Editing a minibinder for a Lysinibacillus DUF2268 protein

The target is a DUF2268 domain-containing putative Zn-dependent protease from Lysinibacillus.

Target sequence: MAVVSTDKWLNEFVNARKFTRKDELTSLQCSILCNRLVKLFRDGLPEEIHYTLQQQGLFLPHEEVDVEKLKKQKVWDCVQQEFLYLQRKWNGPSIPIYIFPITQQQTITNKNGVAYPHSLFLFVGDLQKQELQALFAHEYNHVCRIHILKKNFR

Starting binder sequence: MNPENLTEEQKARVMKIVLEMDEDNITEEDVKELKEIFGPDSYFGKKAQRAYERKSAKFLEKILLQPLFH

Every structure and every effect of an edit described here is computed, not measured.

Can methionine in place of the binder's Tyr43, in helix 3, be regarded as beneficial for predicted binding? The starting binder has no reliable placement on the target, so the tyrosine's contacts are unknown.

Result: No, it is predicted to be detrimental. The variant cannot be placed reliably either, so no contact explains the decline.

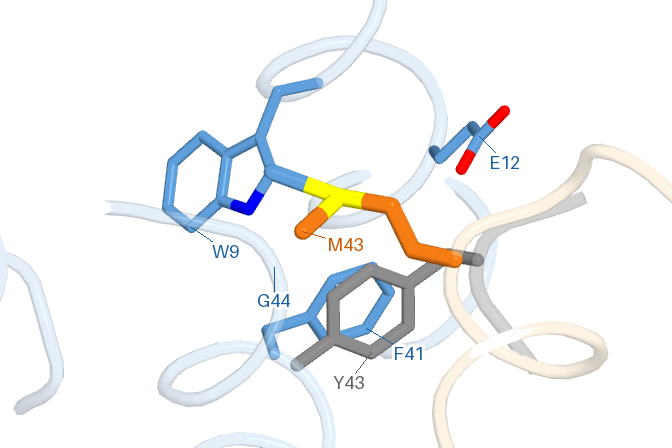
Methionine (orange) in place of Tyr43 (gray), with target Trp9, Glu12, Phe41 and Gly44 (blue), the old binder overlaid on the new pose. These views use one predicted model apiece and draw its polar contacts as dashes; the discussion ignores those that don't recur across predictions.

Does leucine in place of Val18, a helix 1 residue with no known partners, render the modelled binder less effective?

Result: No, far more effective in prediction, and this becomes the working design. The binder now takes a definite position, with Leu18 against the target's His138. The longer hydrophobic side chain may reach a surface that valine cannot.

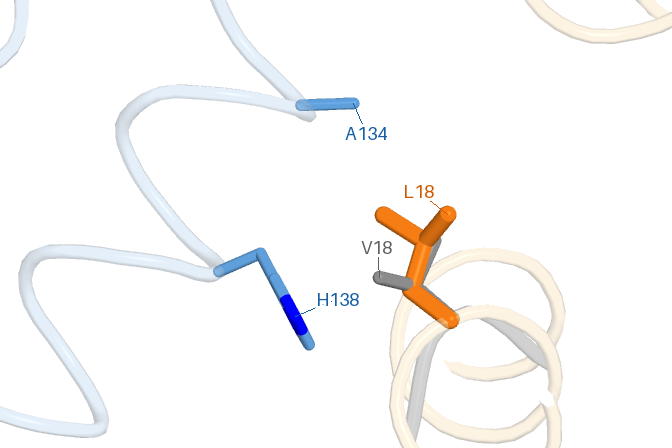
Leucine in place of Val18, with target Ala134 and His138.

Would phenylalanine in place of Tyr43 plus leucine in place of Lys47 make predicted binding worse or better? Both old residues hydrogen-bond to the target's Asn112. Tyr43 also meets target Leu127 and Glu131, while Lys47 hydrogen-bonds to target Asn110.

Result: Far worse, as modelled, and the binder loses its defined position. Neither new side chain can hydrogen-bond, a likely cause, though the edits cannot be judged separately.

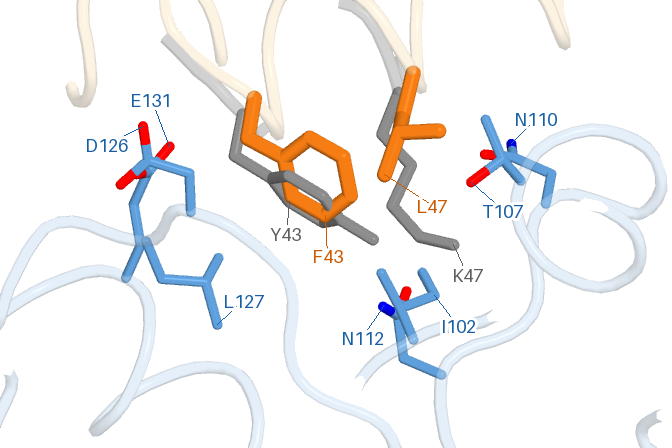
Phenylalanine and leucine in place of Tyr43 and Lys47, overlaid on the earlier pose, with target Asn110, Asn112 and Leu127.

How does phenylalanine in place of Tyr43, now with glutamine in place of Lys47, change predicted binding at those same contacts?

Result: It severely erodes predicted binding, again leaving no dependable pose. Keeping position 47 polar is apparently not enough, though either edit could be responsible.

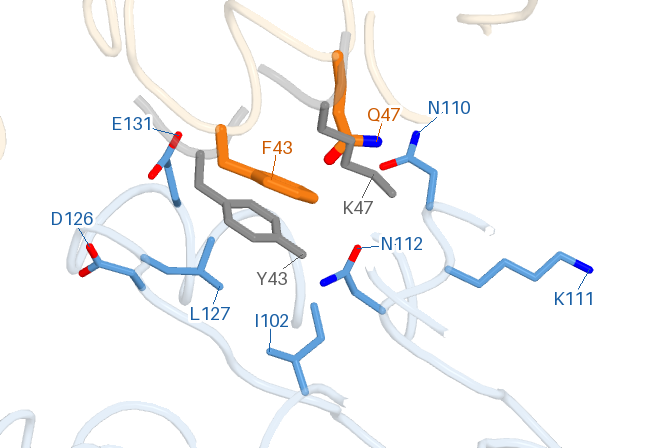
Phenylalanine and glutamine in place of Tyr43 and Lys47, with target Asn110, Asn112 and Leu127.

Would a variant with leucine in place of Phe44 be expected to outcompete the working design? This helix 3 residue rests on the target's Glu131, Ala134 and Leu135.

Result: Yes, plausibly it would, and the edit is kept. Leu44 holds target Glu131 and Leu135 but releases Ala134. Binder Tyr43 gains target Leu135, while Lys47 loses its packing against target Asn110. The smaller side chain may let the neighboring tyrosine settle closer.

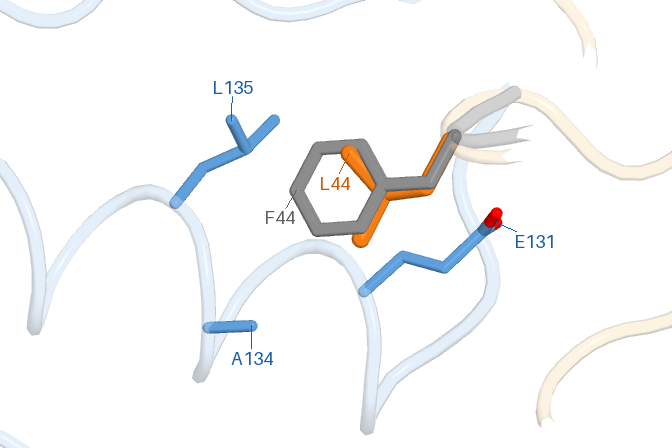
Leucine in place of Phe44, with target Glu131, Ala134 and Leu135.

Can glutamate in place of Ser42 be regarded as beneficial for modelled engagement? This loop serine only grazes the target's Gln128 and Glu131.

Result: No, it is predicted to be highly detrimental, and no trustworthy pose remains. A larger, negative side chain may crowd and repel target Glu131.

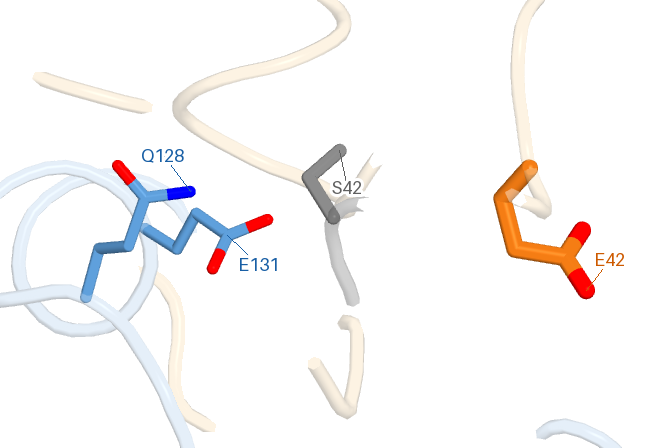
Glutamate in place of Ser42, overlaid on the earlier pose, with target Gln128 and Glu131.

Does asparagine in place of Tyr43 render the modelled binder less effective? The tyrosine lies among the target's Ile102, Leu127 and Leu135 and hydrogen-bonds to its Asn112.

Result: Yes, less effective in prediction. Asn43 keeps target Leu127 and Glu131 and bonds to the backbone of target Asp126, but loses the other partners. A small amide probably cannot fill this largely hydrophobic pocket.

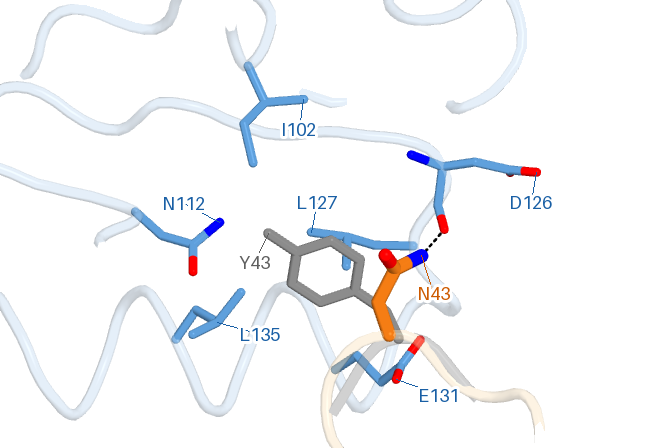
Asparagine in place of Tyr43, with target Ile102, Asn112, Asp126, Leu127 and Leu135.

Would methionine in place of Leu18, which now sits against the target's Ala134 and His138, make predicted binding worse or better?

Result: Neither, to any clear degree, so leucine stays. Met18 keeps both partners and adds target Leu135, suggesting that either hydrophobic side chain reaches far enough.

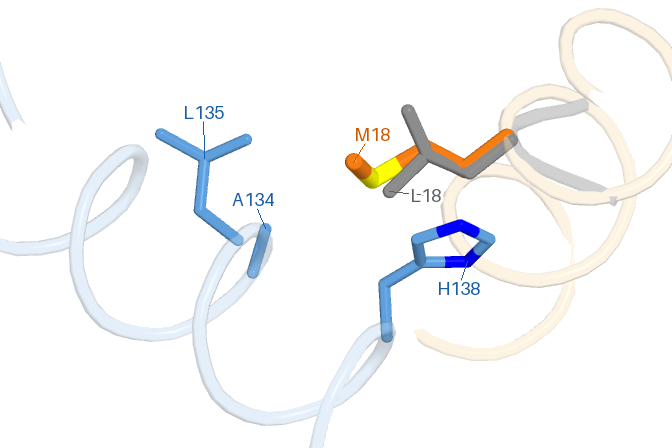
Methionine in place of Leu18, with target Ala134, Leu135 and His138.

How do asparagine in place of Asp22 and histidine in place of Arg54 change predicted binding? Asp22, in helix 1, hydrogen-bonds to the target's His138 and His142; Arg54, in helix 3, bonds to the target backbone at Ile108 and Thr109.

Result: They greatly erode predicted binding. Asn22 retains only target His138, and His54 finds no lasting partner. Binder Leu18 gains target Leu135 as Tyr43 loses it. Lost hydrogen bonds at either edited site could explain the drop.

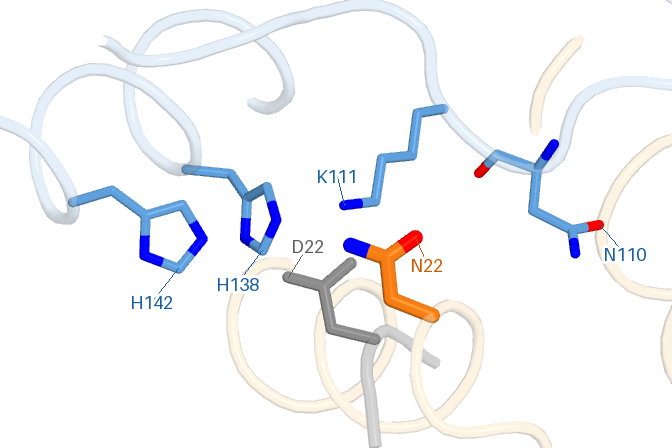
Asparagine in place of Asp22, with target His138 and His142.

Would a variant with methionine in place of Glu8 and tyrosine in place of Arg50 be expected to outcompete the working design? Glu8, in helix 1, makes a salt bridge with target Lys89 and a hydrogen bond with target Tyr85. Arg50, in helix 3, hydrogen-bonds to target Asn110.

Result: No, plausibly it would lose by a wide margin. Met8 merely leans on the same partners, Tyr50 shifts to target Ile108 and Thr109, and binder Tyr43 loses some packing. Nonspecific contact seems a poor substitute for the polar bonds, though each edit's share is unknown.

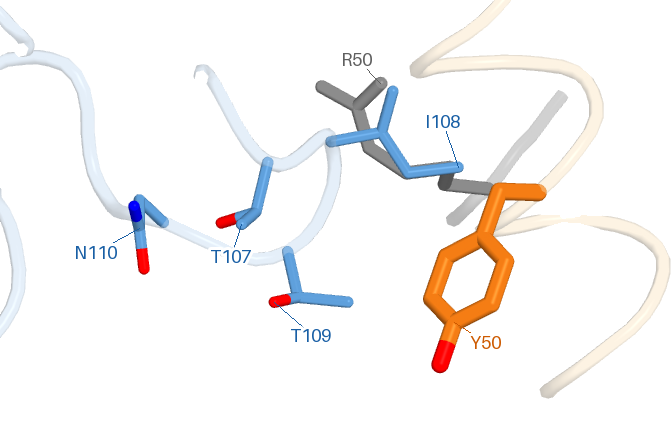
Tyrosine in place of Arg50, with target Ile108, Thr109 and Asn110.

Can arginine in place of Lys47 be regarded as beneficial for predicted binding? The lysine hydrogen-bonds to the target's Asn110 and Asn112 and touches its Leu135.

Result: No, it is predicted to be strongly detrimental. Arg47 still bonds to both asparagines, but loses its own backbone's bond to target Asn110 and the contact with target Leu135. With charge unchanged, the bulkier tip is the likely problem.

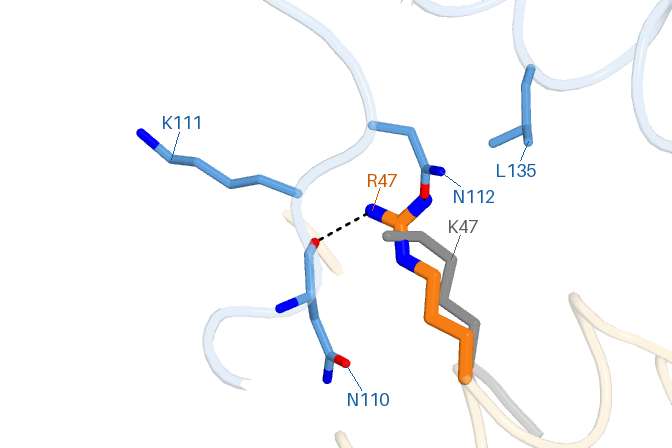
Arginine in place of Lys47, with target Asn110, Asn112 and Leu135.

Would isoleucine in place of Ala51, a helix 3 residue just brushing the target's Asn110, make modelled binding worse or better?

Result: Worse, by prediction. Ile51 makes no stable contact, and binder Lys47 loses its backbone's bond to target Asn110. The branched side chain may nudge the helix away from that target loop.

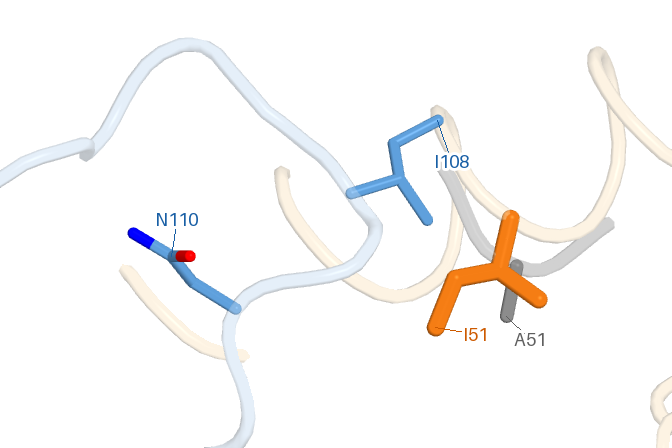
Isoleucine in place of Ala51, with target Ile108 and Asn110.

How do serine in place of Glu4 and arginine in place of Lys11 change predicted binding? Glu4, in the opening loop, bonds through its backbone to target Gln130; Lys11, in helix 1, hardly reaches target Tyr85.

Result: They boost predicted binding, and both enter the working design. Arg11 forms a salt bridge with target Glu82, Ser4 hydrogen-bonds to target Gln133, and binder Pro3 gains contacts with target Tyr85 and Gln133. Together the edits appear to secure the binder's N-terminal end.

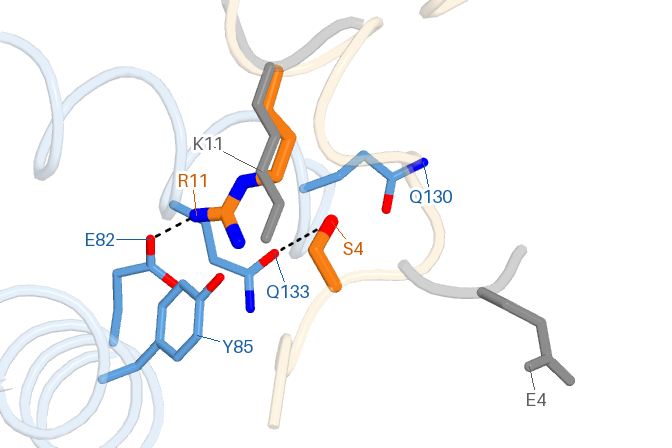
Serine and arginine in place of Glu4 and Lys11, with target Glu82, Tyr85, Gln130 and Gln133, the old binder overlaid on the new pose.

Would a variant with phenylalanine back in place of Leu44, which contacts the target's Glu131 and Leu135, be expected to outcompete the working design?

Result: No, plausibly it would lose heavily. Phe44 keeps those contacts, but binder Tyr43 loses target Leu135. This mirrors the earlier swap and suggests that leucine helps by accommodating its neighbor.

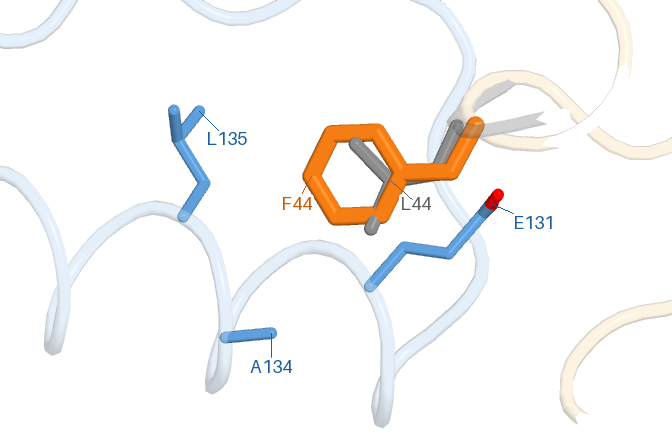
Phenylalanine in place of Leu44, with target Glu131, Ala134 and Leu135.

Does lysine back in place of Arg11, the salt-bridge partner of target Glu82, render the modelled binder less effective?

Result: Yes, less effective in prediction. The bridge disappears, as do the recently gained contacts of binder Pro3 and Ser4. Since Ser4 remains, this isolates a contribution from arginine, probably through its longer reach.

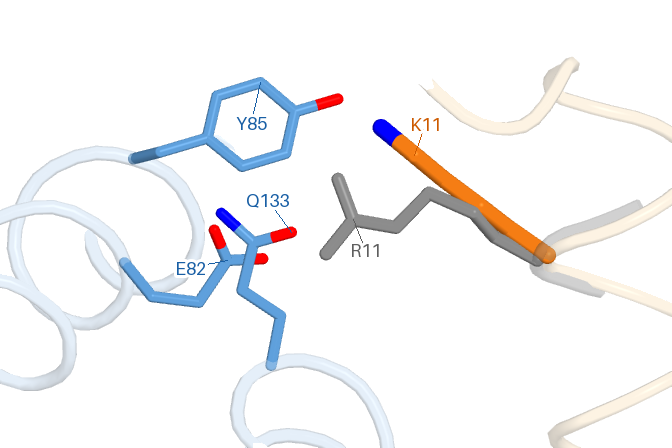
Lysine in place of Arg11, with target Glu82, Tyr85 and Gln133.

Would phenylalanine in place of Leu19 make predicted binding worse or better? This helix 1 leucine skims the target's His138, His142 and Arg145.

Result: About the same, as modelled, so Leu19 stays. The ring presses against all three and target Asn141, but binder Met15 loses that asparagine, perhaps offsetting the gain.

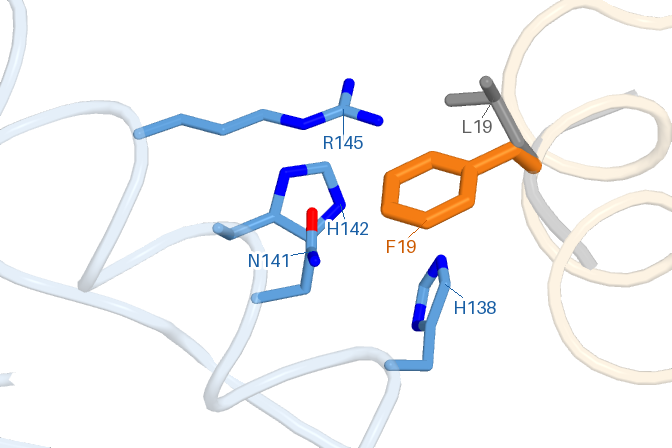
Phenylalanine in place of Leu19, with target His138, Asn141, His142 and Arg145.

How does histidine in place of Arg54, on its own, change predicted binding? The arginine now hydrogen-bonds to the backbone of target Ile108.

Result: It erodes predicted binding. His54 has no persistent contact, probably being too short. Binder Pro3 and Ser4 also lose contacts, a distant effect with no evident explanation.

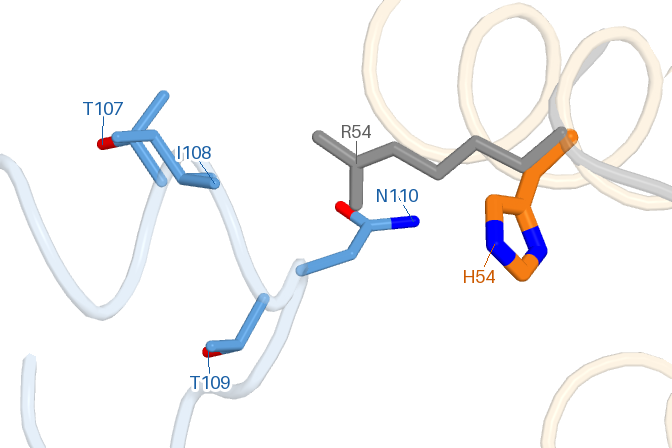
Histidine in place of Arg54, with target Thr107, Ile108, Thr109 and Asn110.

The best design overall carries Ser4, Arg11, Leu18 and Leu44. Its interface is confidently modelled, and it is predicted to bind far better than the starting binder.

Final sequence: MNPSNLTEEQRARVMKILLEMDEDNITEEDVKELKEIFGPDSYLGKKAQRAYERKSAKFLEKILLQPLFH

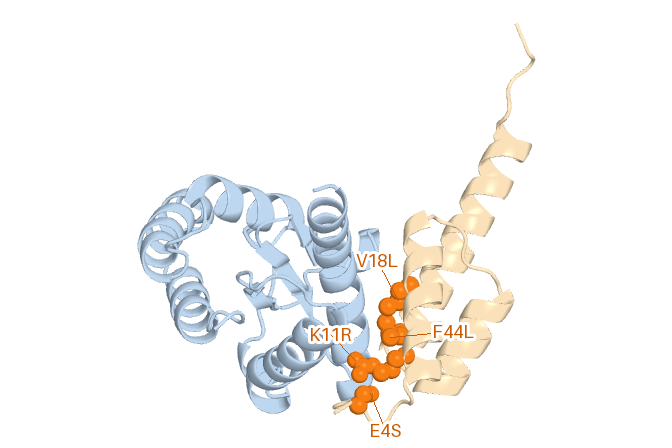
The final complex, with the target pale blue, the binder pale orange and side chains that differ from the start as orange spheres.

Along the binder's helix 1, the predictions favor arginine at 11 for target Glu82 and leucine or methionine at 18 for target Ala134 and His138. They also support keeping acidic Glu8 for target Tyr85 and Lys89, and Asp22 for target His138 and His142, though neither is edited alone. Binder Met15 and, in helix 2, Phe38 add packing whose importance is untested.

Along helix 3, the predictions favor tyrosine at 43 in the pocket by target Asn112, leucine beside it at 44, lysine at 47 for target Asn110 and Asn112, and arginine at 54 for the target backbone. Arg50 may help through target Asn110. They disfavor glutamate at 42, phenylalanine at 44, arginine at 47, isoleucine at 51, and trading hydrogen bonds or salt bridges for bulk. Extra packing from methionine at 18 or phenylalanine at 19 brings no clear predicted gain.